User: The target is bacterial isopentenyl-diphosphate delta-isomerase: MTESVILVDGQDNMTGTMEKMEAHRLGVLHRAFSVFIFNKKGQLLLQQRAFDKYHSGGKWTNTCCSHPNPGEETLEAAHRRLNEEMGMECTLRYAFNFIYRAGFEDGLSEHEFDHVFWGISADNPVPEPKEVAAFKFMSMDDLAADIESNPARYTEWLKICFDRVIEVHEQLF
The starting minibinder is: RLSRFEIADRAQGLTLEELLALIRDNGYEILLVRKDRSRGDPGERSAQIYFYDPEADSLNYVAHRQ

Structure prediction before any mutation:
């Protein structure tokens, strides 16, 4: 049994499905999502990806990011993965979307239509240890400074969308 | 002191006791240690360590897997 992703065109229209690793080997555009959860103080919940993830293992990133399954709505998938990875339930709001490409070790690459959601929660995560090596809450100012000083610590998609996430955060806090 | 990033990175190479000592020795407060006890696979164990950073006023977590 293999995981599949939804292939899309530049307007997010489904064009097919493909096995997840094959999509990353070929760099084919597919649907994805990113979740940003803030606590009541306005700190962002970051996770460190498990070190044995298929790419970007051990890197720090936003609260949760993944792919909808074939036939799954993107918001539905975002709620499902937030619960599976971080043990959290939270109302999610749509922020924006973007397309990006990034190359990784092992000949893998990403080409994703990434849908960005945010939420605010007073709850503490209960992460799945097989998927999440660590988490922390971090102020957006400290995170911005650390991304600038230590860019290799963070995933490509976080760095690419970060300025837009700052704009969202400023409207909320 | 070691940052929360450095603690998380080193956790893979430590025993649980060494990790807990490292966290305490670097000025963090351990709040909770959860161990997998119920349906544990004899070949794999994990611990979930929650700790507080008084300088950042923030909750932190690291998973320890054997």
């Amino acid at each position: 049994m293999t995981e599949s992703v939804i292939l899309v065109d530049g307007q997010d229209n489904m064009t097919g499905t493909m096995e997840k690793m094959e999509a990353h080997r070929l760099g084919v555009l597919h649907r994805a999502f990113s979740v940003f959860i803030f606590n009541k103080k306005g700190q962002l919940l970051l996770q460190q990806r498990a070190f044995d993830k298929y790419h970007s293992g051990g890197k720090w990133t936003n609260t949760c990011c993944s792919h909808p399954n074939p036939g799954e709505e993107t918001l539905e998938a975002a709620h499902r993965r937030l619960n599976e990875e971080m043990g959290m339930e939270c109302t999610l709001r749509y922020a924006f979307n973007f397309i990006y490409r990034a190359g990784f070790e092992d000949g893998l690459s990403e080409h994703e239509f990434d849908h960005v959601f945010w939420g605010i929660s007073a709850d503490n995560p209960v992460p799945e240890p097989k998927e999440v090596a660590a988490f922390k809450f971090m102020s957006m100012d400290d995170l911005a400074a650390d991304i600038e000083s230590n860019p290799a610590r963070y995933t490509e998609w976080l760095k690419i969308c970060f300025d837009r996430v700052i704009e969202v955060h400023e409207q909320l806090f | 002191r070691l940052s929360r990033f450095e603690i998380a990175d080193r956790a893979q190479g430590l025993t649980l006791e060494e990790l807990l000592a490292l966290i305490r020795d670097n000025g963090y407060e351990i709040l909770l240690v959860r161990k997998d006890r119920s349906r544990g696979d004899p070949g794999e164990r994990s611990a979930q360590i929650y700790f507080y950073d008084p300088e950042a006023d923030s909750l932190n977590y690291v998973a320890h897997r054997q």

Advisor: All structures and binding effects here are computed, not measured.

User: What does F5N+Y61N do to the binder?

Advisor: It scores far below the start, which remains the baseline. Binder Phe5 normally nestles among target Trp60, Met138 and Tyr154, while binder Tyr61 covers target Pro127, Ala134 and Phe135. Small polar asparagines probably suit these surfaces poorly, but the variant has no reliable placement to inspect.

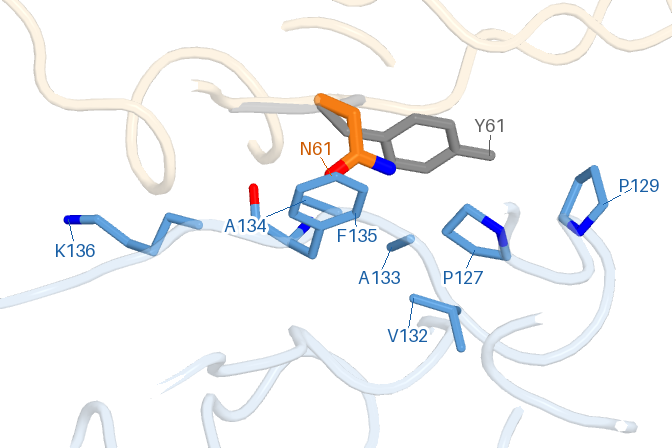
Y61N overlaid on the earlier pose near target Pro127 and Phe135, with the old side chain gray, the new orange and the target blue. These views use one predicted model apiece and draw its polar contacts as dashes; the discussion ignores those that don't recur across predictions.

User: And D57Y+N60V?

Advisor: Computed binding goes down sharply. Binder Asp57 forms a salt bridge with target Lys41, which tyrosine cannot do, while binder Asn60 only grazes the target. The lost charge may matter, though the new arrangement is uncertain.

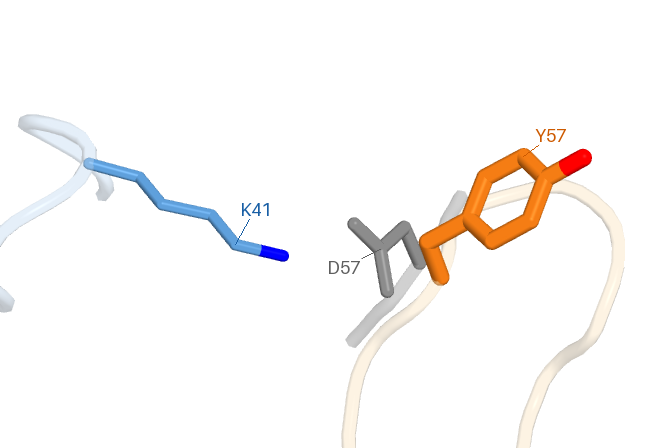
D57Y beside target Lys41.

User: How does R4Y+S58Q fare?

Advisor: It comes out behind in the prediction. Binder Tyr4 removes a charge repulsion with target Lys136, but the hydrogen bond to the target backbone shifts from Phe137 to Phe135. Binder Gln58 loses serine's snug fit against target Phe137, and binder Phe5 and Asp57 also shed contacts, perhaps outweighing that relief.

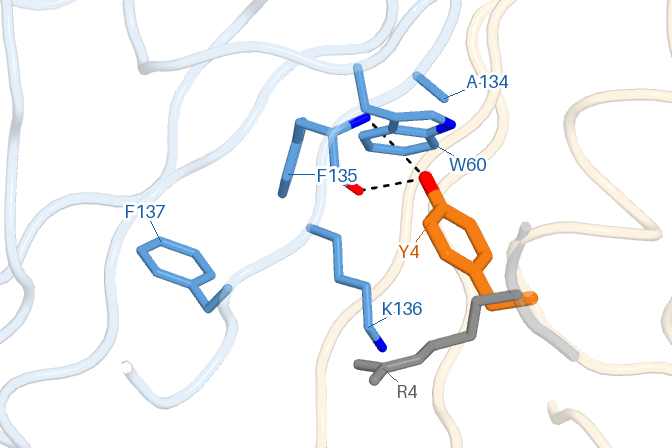
R4Y near target Phe135, Lys136 and Phe137.

User: What about F5W+A56N?

Advisor: That brings a large predicted loss. Binder Trp5 keeps most of phenylalanine's neighbors but misses target Tyr154, and binder position 56 stays peripheral. The bigger ring may fit awkwardly, though the contacts hardly explain such a drop.

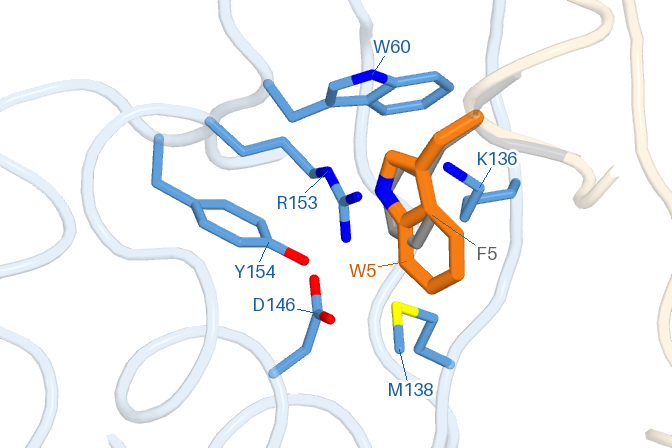
F5W among target Trp60, Met138 and Tyr154.

User: What happens with R4L+Y61V?

Advisor: The modelled interface deteriorates badly. Binder Leu4 cannot make arginine's hydrogen bond to the backbone of target Phe137. Binder Val61 still pairs with target Phe135 but no longer reaches target Pro127 or Ala134. Either swap could be responsible.

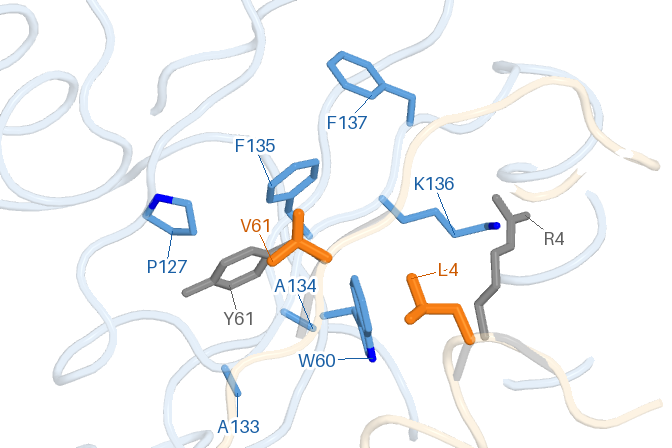
R4L+Y61V near target Pro127, Phe135 and Phe137.

User: And F5M+S58T?

Advisor: It scores far below the baseline. A flexible chain replaces the binder's ring beside target Trp60, and threonine adds a methyl group beside target Phe137. Either might disturb packing, but the complex is too uncertain to tell.

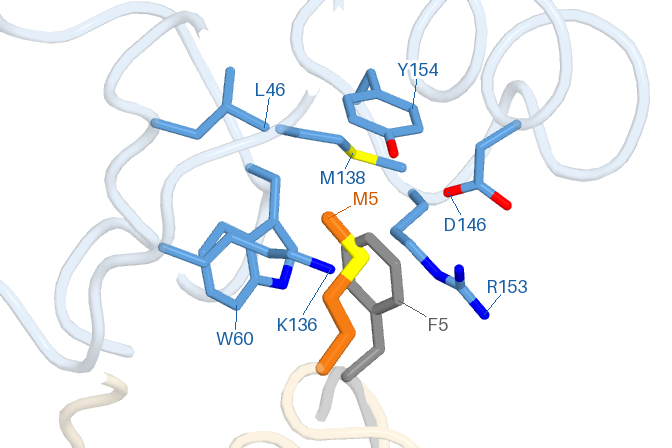
F5M among target Trp60, Met138 and Tyr154.

User: How about R34W+D57V?

Advisor: Computed binding goes down steeply, with no dependable bound structure. Binder Arg34 only brushes target Val126, whereas swapping binder Asp57 again removes the charge facing target Lys41. That hints the acid matters, without isolating it.

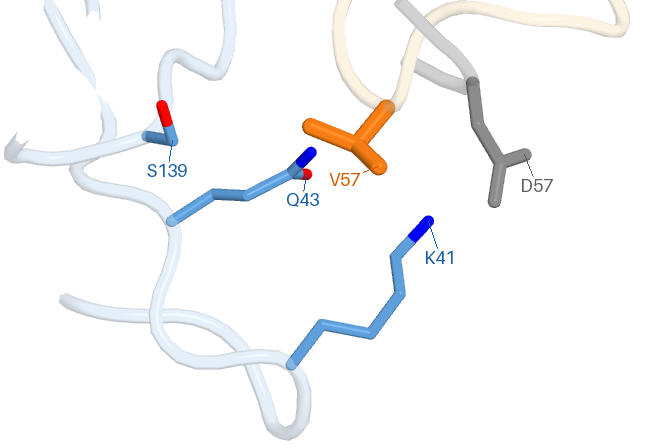
D57V overlaid on the earlier pose near target Lys41 and Gln43.

User: What does D36V+G40R do?

Advisor: It comes out far ahead in the prediction and becomes the baseline. Neither original residue has a steady target partner. Now binder Arg40 forms a salt bridge with target Glu131 and a hydrogen bond from its backbone to target Glu128, while binder Ser38 and Arg39 gain hydrogen bonds too. Positive charge plausibly draws the binder's loop onto this acidic patch. Binder Val36 merely skims target Pro129, but could help shape that loop.

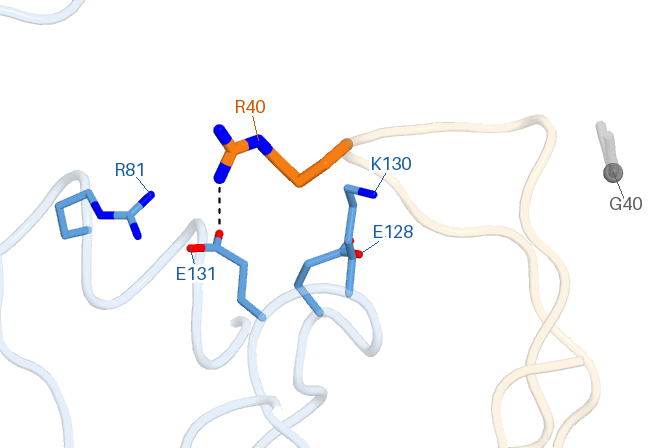
G40R near target Glu128 and Glu131, with the old binder overlaid on the new pose.

User: From there, what about F5V+R39Y?

Advisor: The predicted loss is large, and the binder's position becomes unclear. Valine shrinks the side chain facing target Trp60, and tyrosine replaces binder Arg39, which hydrogen-bonds to the backbone of target Glu84 and Val126. This round cannot separate the two.

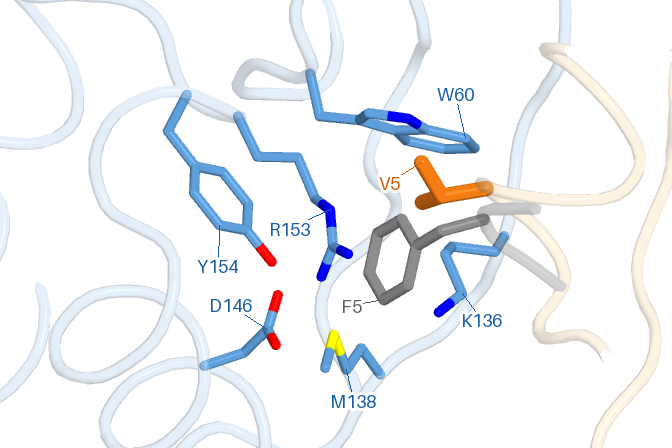
F5V overlaid on the earlier pose near target Trp60 and Arg153.

User: And R34L+N60I?

Advisor: It falls far behind in the prediction, without a trustworthy placement. Binder Arg34 and Asn60 scarcely meet the target, so contacts do not explain it.

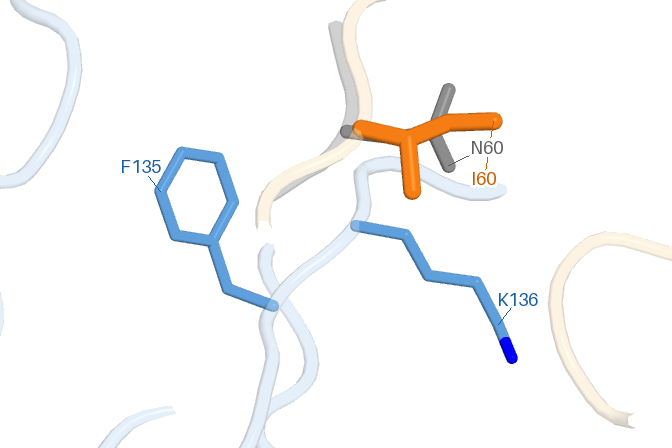
N60I beside target Phe135 and Lys136.

User: How does R40E+D41T compare?

Advisor: It scores below the baseline. Binder Glu40 gives up arginine's contacts with target Glu128 and Glu131 and takes over binder Asp41's salt bridge to target Lys130, to which the new threonine hydrogen-bonds. Neighboring hydrogen bonds disappear, suggesting that an acid at position 40 suits the target's glutamates poorly.

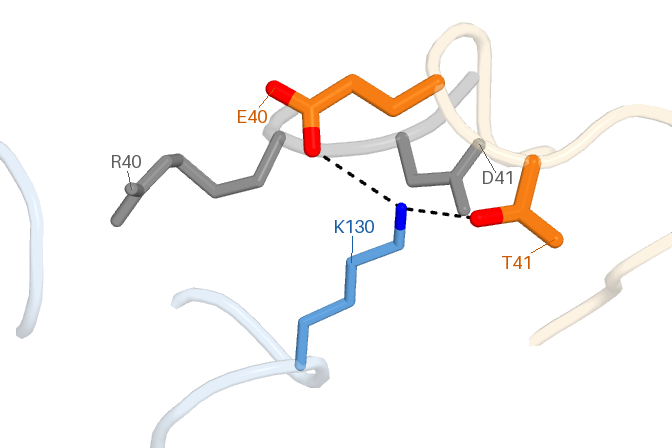
R40E+D41T near target Lys130, with the old binder overlaid on the new pose.

User: What happens with S46W+Y61G?

Advisor: The modelled interface improves, making this the baseline. Binder Trp46 lies against target Pro129 and Lys130, where serine reaches only the proline. Binder Gly61 surrenders tyrosine's packing but keeps the backbone bond to target Phe135. Binder Asp57 and Ser58 gain hydrogen bonds, while binder Arg39 and Arg40 lose some. The broad indole may add useful surface, or glycine may let the strand settle.

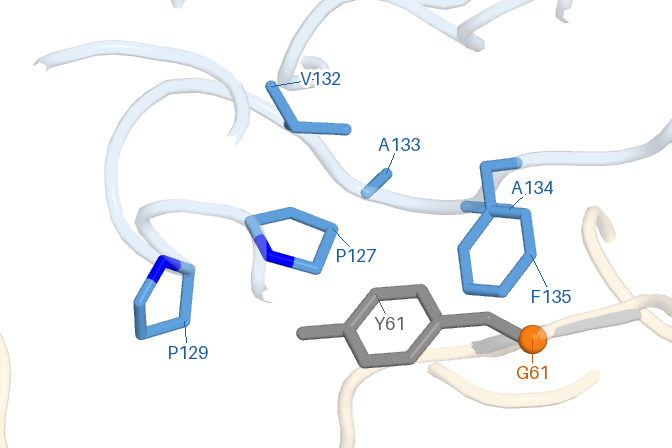
Y61G near target Pro127, Ala134 and Phe135.

User: And R34M+L59V?

Advisor: Computed binding is about level, so the baseline stays. Binder Met34 rests more fully on target Val126. Binder Val59 loses target Asn124 but retains target Phe135 and Phe137, so the changes may offset each other.

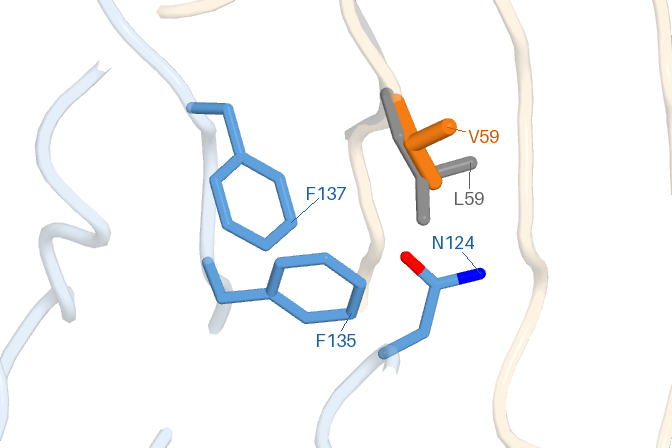
L59V near target Asn124, Phe135 and Phe137.

User: What about S38A+L59S?

Advisor: It roughly ties the baseline and is not kept. Binder Ala38 loses a hydrogen bond to target Glu128, and binder Ser59 retains only its packing and backbone bond with target Phe137. Backbone pairing may matter more here than leucine's bulk.

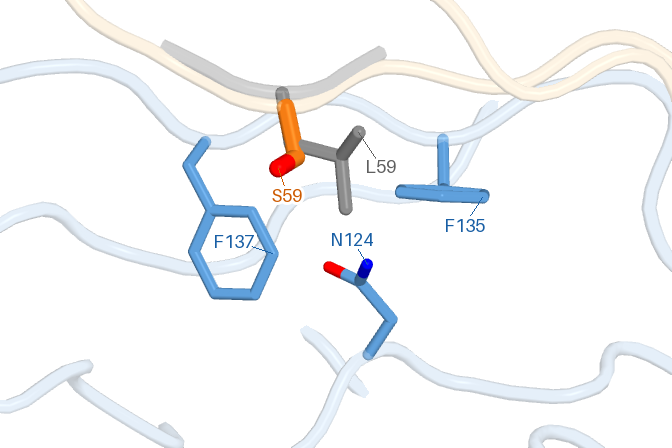
L59S near target Asn124, Phe135 and Phe137.

User: How does R39K+Q48V do?

Advisor: The prediction hardly moves, and the baseline stands. Binder Lys39 drops a hydrogen bond to target Asn83 but keeps its backbone bond to target Glu128. Binder Val48 trades a hydrogen bond to target Pro127 for packing there, which may compensate.

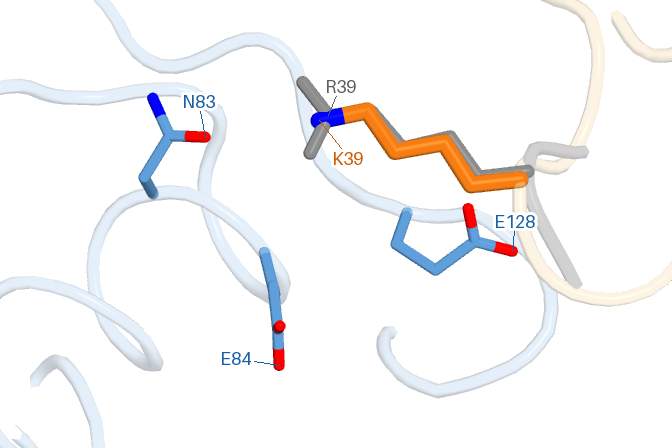
R39K near target Asn83, Glu84 and Glu128.

User: And L59V+G61I?

Advisor: The modelled interface deteriorates severely. Binder Ile61 restores packing against target Pro127, Ala134 and Phe135, yet binder Val59 loses its backbone bond to target Phe137. Since L59V is tolerated alongside R34M, suspicion falls on the branched isoleucine, which may shift the strand.

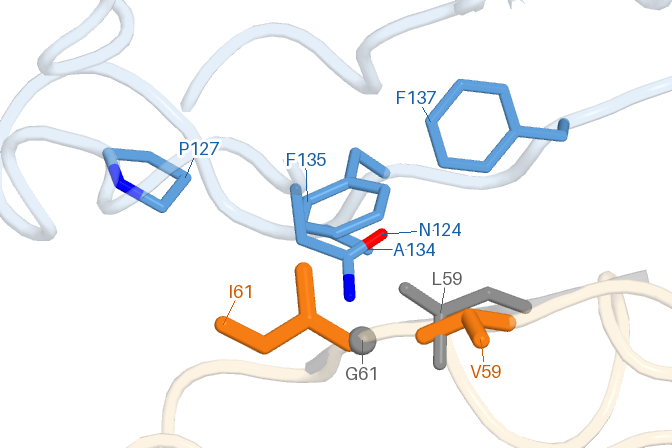
L59V+G61I near target Pro127, Phe135 and Phe137.

User: What does F5V+R39S do?

Advisor: It scores about the same, leaving the baseline in place. Binder Val5 touches only target Trp60 and Arg153, while binder Ser39 bonds to target Glu128 through both backbone and side chain. Phenylalanine thus seems dispensable here, and the earlier F5V loss may reflect its partner swap or the different baseline.

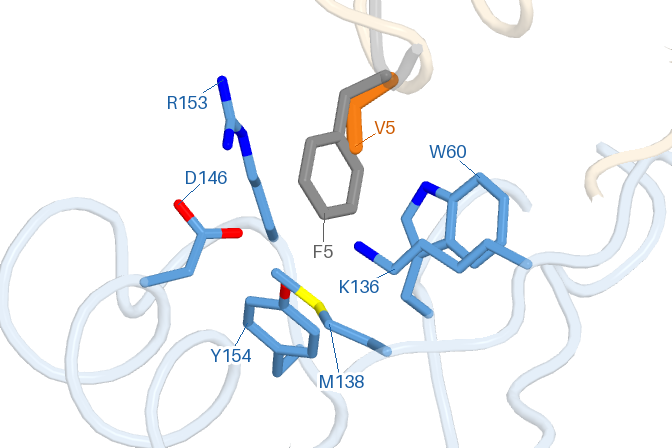
F5V among target Trp60, Met138 and Arg153.

User: Which design is best overall?

Advisor: The one carrying D36V+G40R+S46W+Y61G, which scores far above the start: RLSRFEIADRAQGLTLEELLALIRDNGYEILLVRKVRSRRDPGERWAQIYFYDPEADSLNGVAHRQ

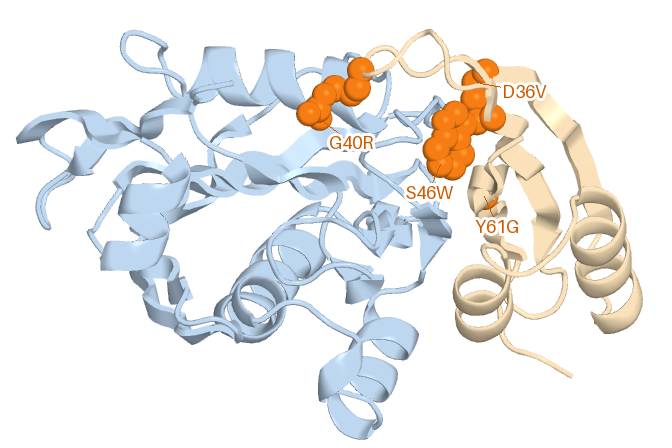
The final complex, with the target pale blue, the binder pale orange and side chains differing from the start as orange spheres.

User: What does this target want from a binder?

Advisor: The predictions favor a strand whose backbone pairs binder positions 59, 61 and 63 with target Phe137, Phe135 and Ala133. Binder position 59 tolerates smaller side chains, and glycine at 61 does well together with tryptophan at 46, which covers target Pro129 and Lys130. They also favor binder Arg40, accompanied by Val36, facing target Glu128 and Glu131, and an acid at binder position 57 facing target Lys41. In the binder's helix, Arg4 supplies a hydrogen bond and Phe5 broad packing, although valine can serve at 5 in one setting.

Because every round pairs two swaps, the cautions are tentative. On the binder, the predictions disfavor an acid at 40, valine, isoleucine or asparagine at 61, asparagine, methionine or tryptophan at 5, and hydrophobic replacements for Arg4, Asp57 or Asn60.